# Fitting a nanobody to the helical face of an ABM domain

An arginine stands out at this site: it sits on a strand, while most of the surrounding residues come from helices. The target is an ABM domain-containing protein from Alphaproteobacteria, and the binder is a nanobody. All structures and binding changes here are a model's predictions rather than observations.

Target: MYFCLSKVEFESKKSMEVLSSYSDTLAKEKGDELGILMRYRVDISENTGIVVFIYENKKDFEKHYNESIKESIDMLKTQGHWIQLNHGDIKSFTVNNNKIKLDFIDQ

Starting nanobody: QVQLQESGGGLVQAGGSLRLTCALSERAAGAFIYGWFRQPPGKEREFVASLTLFYSVRHYTDSVKGRFTISRDNAENTLYLQMNSLKTEDTAVYYCAALNPGYSVDISDADYWGQGTQVTVSS

Computed backbone of the complex, before any changes:
């Protein structure tokens, strides 16, 4: 599994609300196609948010990066937003308590 | 002030290809949704294609699916419409559009519009 974290400091509270809400909607629509296993968003202030992505593999991250994330970063910077991207292999993953069910298709 | 400027229109034979270009100003660079619209002769302006930057989501009107491709070059601040397998019914003035962050996520409410470029498809 592969991890990506996007931290964005938005130019305004309004742009954060609009862009984050719309991005949440599009992730539901397109996330499976991009191999996104899990996504969540954290608002850490009125103008700063974090989105975490977990992918099945690095190749799915690279597809998402090349098709969308790279352009999104460049445009966000052009608009005066600050953005930082961190990514890497997941070396440890633990689910405590059986309140989350994970189903895997063996191919 | 012109914030979007189309180019690349012209006369083309049916079955041919054409690529439209939309130059984006720095002020239009706040956009996160881009679109192409067209106005056929004697008709209202209609949606053709849209691109949102997030997850690279593209939408097309049914009549152009599989023939037209919307894309954007970040380095050049340029939006494209690649039009293949052109038909006479594709004859229209083509407009690019850009929507900045605000209350709307509907590209028809775009903040910026180009002045249009004529595409004429001859039989």

Numbering is sequential along each chain, not an antibody scheme, and mutations are always in the binder. The arginine is target Arg39. It initially hydrogen-bonds to binder Tyr55 in CDR2, while CDR1 and CDR3 meet the neighboring helices.

## The loops around target Tyr22 and Ser68

Here's the takeaway for Ile33→Val with Ser56→Val: predicted binding deteriorates. In CDR1, Ile33 rests against target Tyr22; in CDR2, Ser56 hydrogen-bonds with target Lys30, Glu67 and Ser68. Valine shortens the first side chain and removes the second's hydroxyl. The variant has no reliable pose, so the cause stays open.

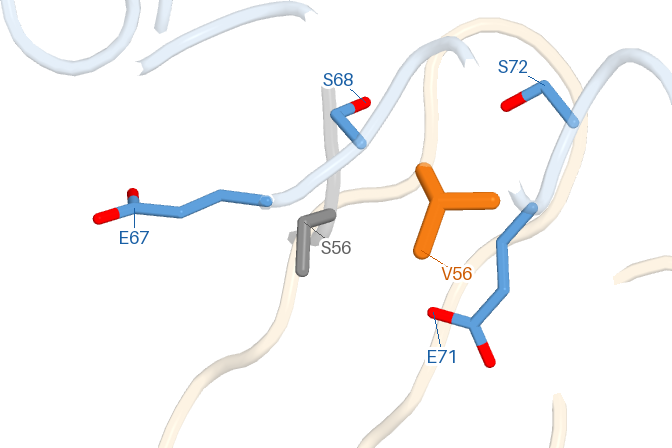
Ser56→Val near target Glu67 and Ser68, with the old side chain gray, the new one orange and target residues blue. Each close-up shows one of several predicted models, with close polar atoms joined by dashes; some don't hold up in repeat predictions, and the text doesn't count them.

Applied to the running best, Thr52→Ser is predicted to favor binding. This CDR2 threonine lies against target Tyr22 and Leu26. Serine gives up Leu26 but keeps Tyr22 and now hydrogen-bonds to it, while binder Phe54 also reaches that ring. Dropping the methyl may let the hydroxyl orient better. Ser52 is carried forward.

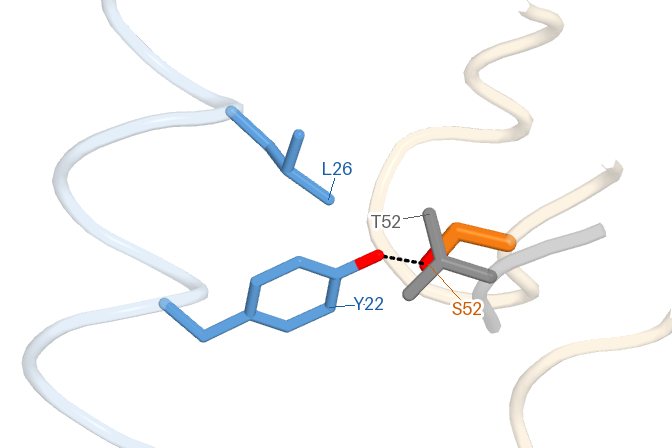
Thr52→Ser beside target Tyr22 and Leu26.

Together, Gly30→Pro, Leu53→Thr and Val105→Thr seem to enhance predicted affinity. In CDR1, Gly30 only grazes the target, whereas proline sits against target Glu71, Asp74 and Met75 and may stiffen the loop. Thr53 in CDR2 preserves the backbone hydrogen bonds to target Ser68 and Ser72, trading packing on Met75 for Ser72. Thr105 in CDR3 touches target Tyr22 as valine did. The credit can't be divided, and all three stay.

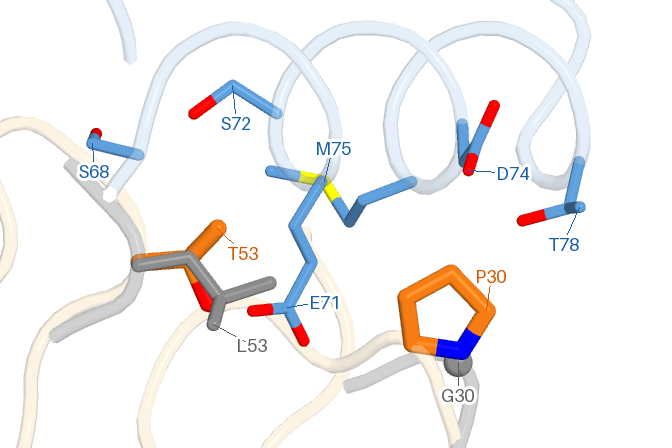
Leu53→Thr and Gly30→Pro along target Ser68, Glu71, Ser72, Asp74 and Met75.

Pro101→Ser plus Thr105→Trp, both in CDR3, likely makes a looser binder than the running best in the model. Pro101 contacts target Leu19, Met75 and Gln79, but serine merely brushes Gln79. Tryptophan, for all its bulk, still meets only target Tyr22. Lost nonpolar contact or an awkward large ring could outweigh the hydrogen bonds gained nearby.

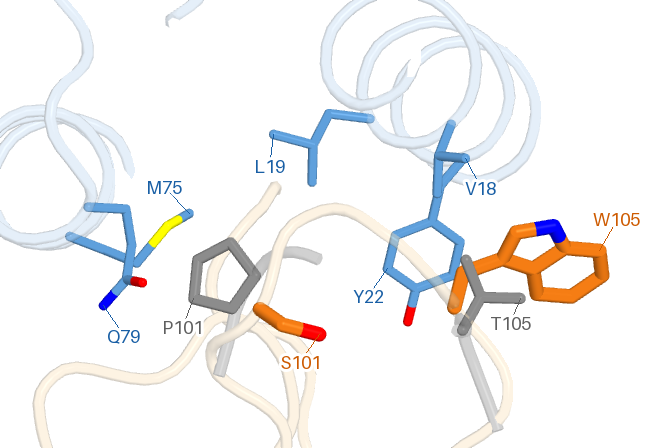
Thr105→Trp and Pro101→Ser near target Leu19, Tyr22, Met75 and Gln79.

## CDR2 and its rim

The modelled interface after Phe54→Ala and Tyr55→Lys is far less stable. Phe54 lies among target Leu19, Ser23, Ser72, Met75 and Leu76. Tyr55 fills a pocket that includes target Leu26, Ala27, Leu34, Ile36, Phe53 and His64. No dependable pose emerges. Presumably, removing both rings empties hydrophobic space, and lysine would bring positive charge toward target Arg39.

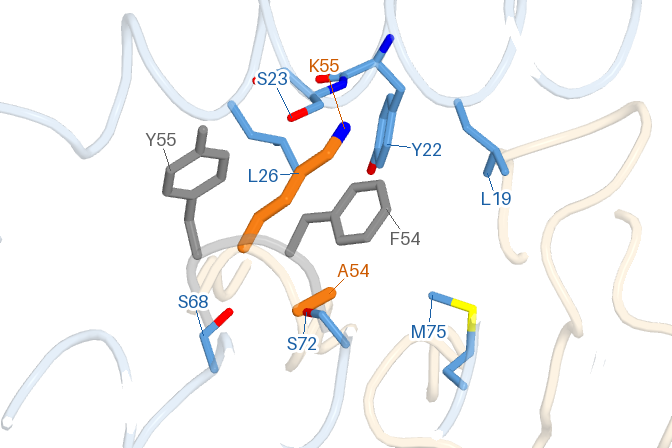
Tyr55→Lys and Phe54→Ala, laid onto the earlier design's pose, with target Leu19, Ser23, Leu26 and Met75.

Swapping in Val57→Leu is expected to leave a weaker binder. Valine leans on target Leu26 and Lys30; leucine keeps both and adds Glu29. The contacts don't explain the decline, but they show that touching more of the target needn't help.

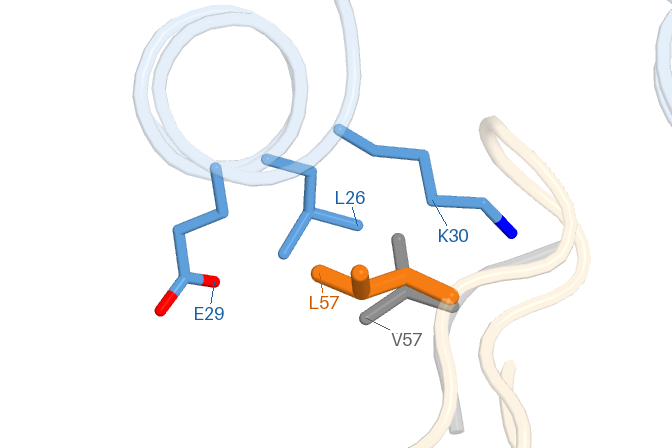
Val57→Leu beside target Leu26, Glu29 and Lys30.

## Along the helix bearing target Met75

The takeaway for Pro30→Gly with Ser56→Gly: computed binding deteriorates sharply. Glycine removes the proline ring from target Glu71, Asp74 and Met75, while Ser56 by now only skims target Glu67 and Ser68. The model cannot settle on a pose. Added flexibility in both loops is one possible reason.

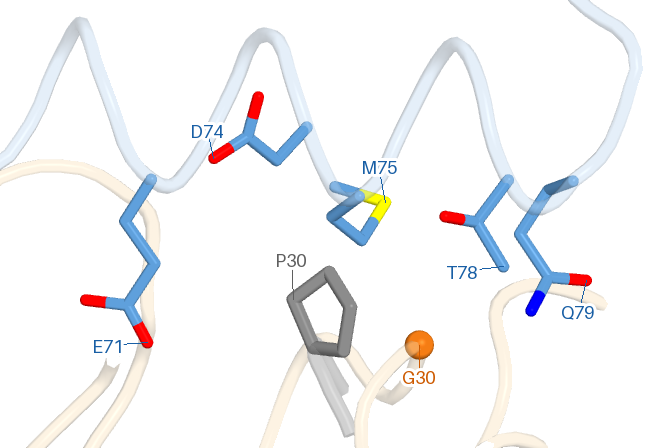
Pro30→Gly near target Glu71, Asp74 and Met75.

Applied to the running best, the combination Pro30→Gly, Thr53→Leu and Ser56→Gly disfavors predicted binding. Gly30 replaces proline's packing with a backbone hydrogen bond to target Gln79, and Gly56 makes one to target Ser68. Leu53 keeps its backbone bonds and shifts its packing from target Glu71 and Ser72 to Met75.

The penalty is milder than for the glycines alone, so leucine appears to help in this background. Threonine therefore isn't necessarily the better residue at binder position 53.

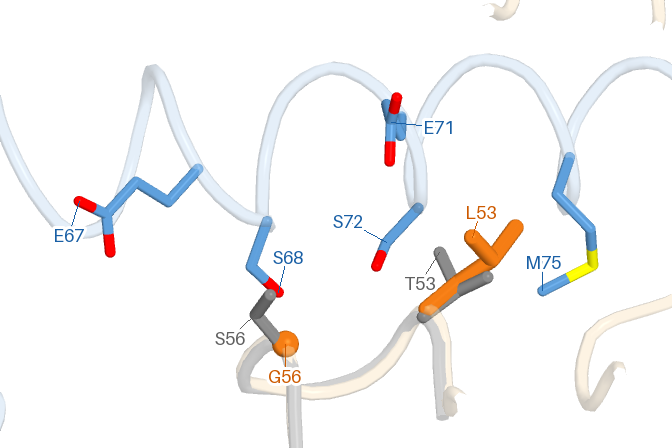
Thr53→Leu and Ser56→Gly near target Glu67, Ser68, Ser72 and Met75.

## CDR1, CDR3 and the patch by target His81

Phe32→Tyr with Pro101→Ile seems to enhance modelled affinity. In CDR1, Phe32 touches target Leu19, Tyr22 and Met75. Tyrosine exchanges Tyr22 for Gln79 and hydrogen-bonds to target His81, which suits a hydrophobic patch with a polar edge. Binder Pro30 also gains target Thr78 and a backbone bond to Gln79.

Ile101 makes no lasting contact, so proline's packing there is evidently dispensable in this setting. The tyrosine is the tempting explanation, though it isn't tested alone. Both mutations are kept.

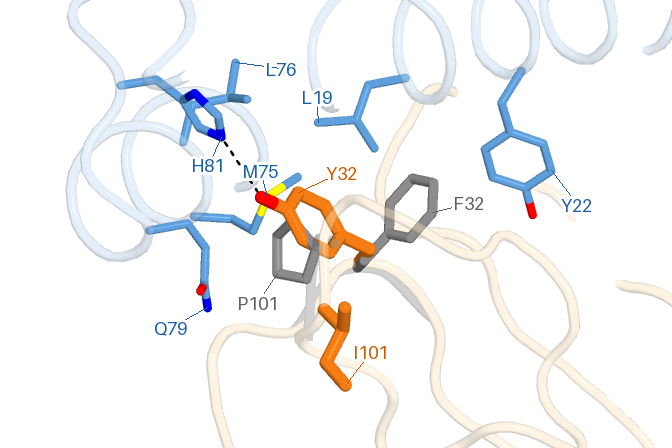
Phe32→Tyr and Pro101→Ile near target Leu19, Met75, Gln79 and His81.

Relative to the running best, Tyr32→Met with Tyr103→Phe likely gives a looser binder, by prediction. Methionine retains target Leu19 and Met75 and picks up Tyr22, but loses Gln79 and the His81 hydrogen bond. In CDR3, Phe103 keeps target Lys14 but loses Ser15. Both mutations remove a hydroxyl, and binder Pro30 also leaves target Thr78 and Gln79, so several losses may contribute.

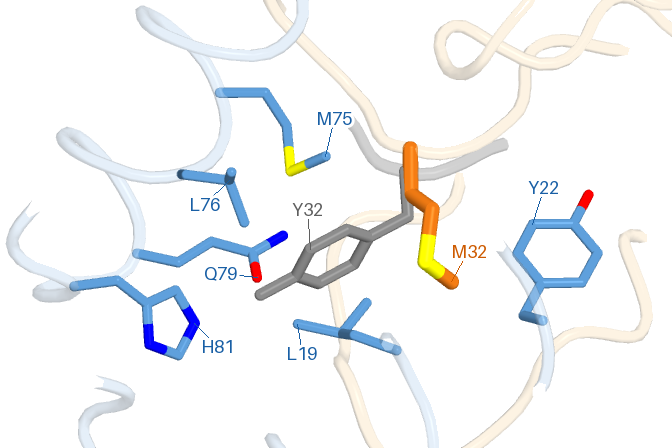
Tyr32→Met among target Leu19, Tyr22, Met75, Gln79 and His81.

After Phe54→Leu, Asn100→Lys and Ser104→Gly, the computed interface is much less stable. Leu54 touches target Ser23 and Met75 but abandons Leu19, Ser72 and Leu76. In CDR3, Lys100 turns a faint contact with target Gln79 into a backbone hydrogen bond, and Gly104 loses serine's marginal touch on target Val18. The bond from binder Tyr32 to target His81 also goes. Leucine underfilling the ring's space is my suspect, though it isn't isolated.

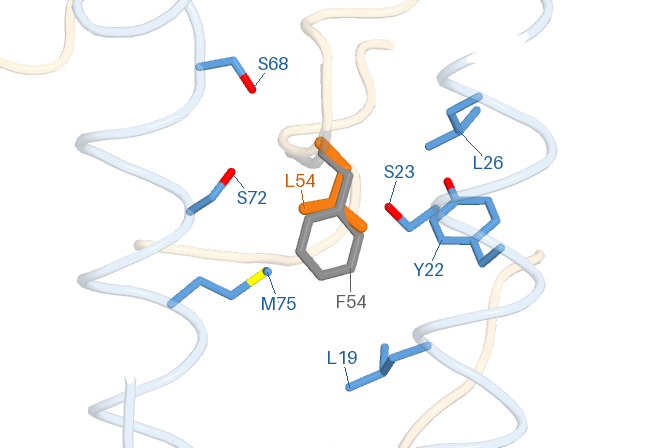
Phe54→Leu near target Leu19, Ser23, Ser72 and Met75.

Swapping in Pro30→Gly, Tyr32→Leu and Tyr103→Arg should, on the model's prediction, leave a much weaker binder. Gly30 gives up proline's hold on target Asp74, Met75, Thr78 and Gln79, keeping only glancing contact. Leu32 meets target Leu19 and Tyr22 but no longer Met75, Gln79 or His81. Where Tyr103 lay against target Lys14 and Ser15, arginine puts a like charge near the lysine. Lost packing and repulsion probably combine.

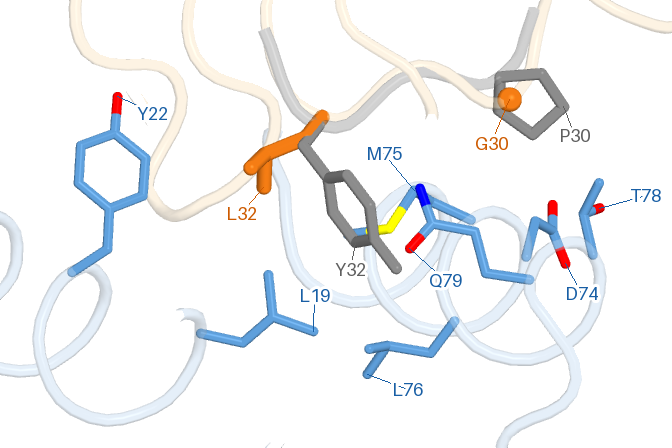
Tyr32→Leu and Pro30→Gly near target Leu19, Tyr22, Asp74, Met75 and Gln79.

## Around target Leu26 and Lys30

For Val57→Ile with Gly102→Ser, the takeaway is that predicted binding worsens. Isoleucine adds target Glu29 to valine's Leu26 and Lys30. In CDR3, Gly102 skirts target Ser15, Val18 and Leu19, whereas serine has no persistent contact. Binder Pro30 and Tyr32 lose their hydrogen bonds to target Gln79 and His81, suggesting a disturbance that spreads to CDR1.

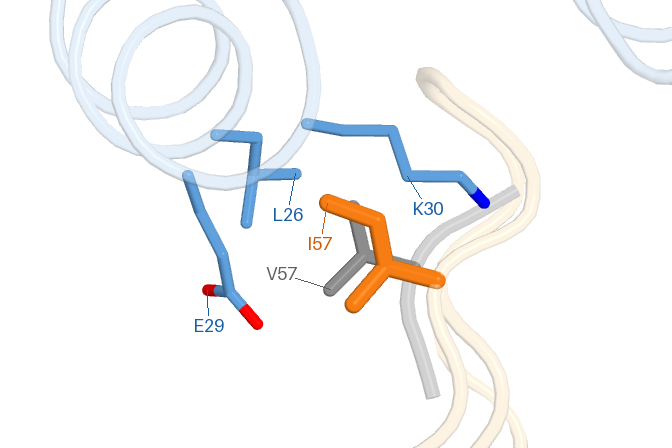
Val57→Ile beside target Leu26, Glu29 and Lys30.

Applied to the running best, Tyr34→Lys with Tyr55→Asp strongly disfavors binding in the model. Binder Tyr34, in CDR1, has only slight contact with target Glu71, while Tyr55 occupies the pocket. No trustworthy pose results. Aspartate might look like a partner for target Arg39, but it is probably too short and costly to bury among nonpolar residues.

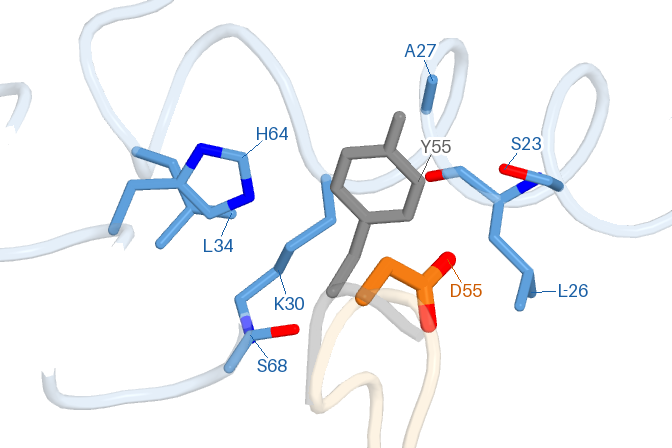
Tyr55→Asp, laid onto the earlier design's pose, with target Leu26, Ala27, Leu34 and His64.

On its own, Tyr55→Leu seems to diminish predicted affinity greatly. Leucine still touches target Leu26, Ala27, Leu34 and His64 and keeps the backbone bond to Ser68. It loses target Ser23, Lys30, Ile36 and Phe53, along with the Arg39 hydrogen bond. Hydrophobicity alone appears insufficient: the pocket probably needs tyrosine's reach, its hydroxyl or both.

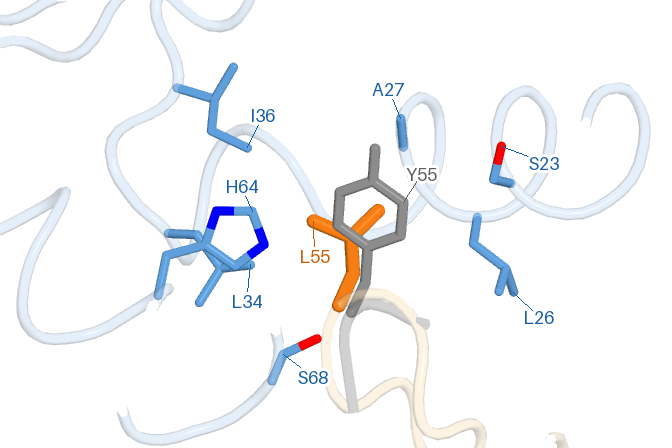
Tyr55→Leu among target Leu26, Ala27, Leu34, Ile36 and His64.

Val57→Ile paired with Thr105→Ser likely yields a looser modelled binder than the running best. Isoleucine again adds target Glu29, and Ser105 stays on target Tyr22. Meanwhile, binder Thr53 and Tyr55 lose their backbone bonds to target Ser68, and Tyr55 leaves target Ile36. A larger residue at position 57 may fit the loop poorly, although the serine could contribute too.

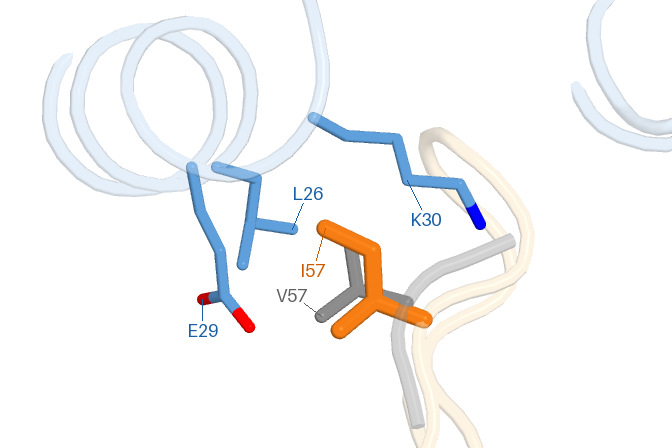
Val57→Ile with target Leu26, Glu29 and Lys30.

## What this target wants

The best design carries Gly30→Pro, Phe32→Tyr, Thr52→Ser, Leu53→Thr, Pro101→Ile and Val105→Thr. It is predicted to bind far better than the start, with a confidently modelled interface.

Best design: QVQLQESGGGLVQAGGSLRLTCALSERAAPAYIYGWFRQPPGKEREFVASLSTFYSVRHYTDSVKGRFTISRDNAENTLYLQMNSLKTEDTAVYYCAALNIGYSTDISDADYWGQGTQVTVSS

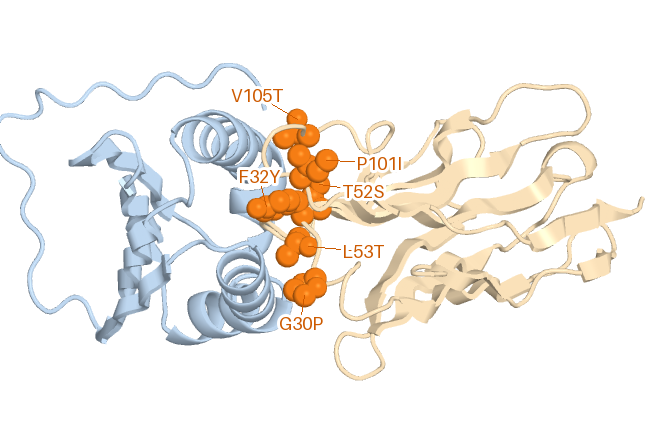
The whole complex, with the target pale blue, the binder pale orange and side chains that differ from the start as orange spheres.

The predictions favor an aromatic center in CDR2. Binder Tyr55 fills the pocket and reaches target Arg39, and Phe54 covers target Leu19, Met75 and Leu76. Around them, the model prefers compact residues: Ser52 bonding to target Tyr22, Val57 against target Leu26 and Lys30, and a backbone at position 53 that bonds to target Ser68 and Ser72.

In CDR1, the favored pairing is Pro30 against the target helix and Tyr32 reaching target His81. CDR3 contributes less contact, through Tyr103 by target Lys14 and Thr105 on target Tyr22.

The predictions argue most directly against shrinking binder Tyr55 or enlarging Val57. Evidence from combined mutations also discourages charge at position 55, a smaller residue at 54, glycine at 30, loss of the tyrosine at 32, and positive charge beside target Lys14.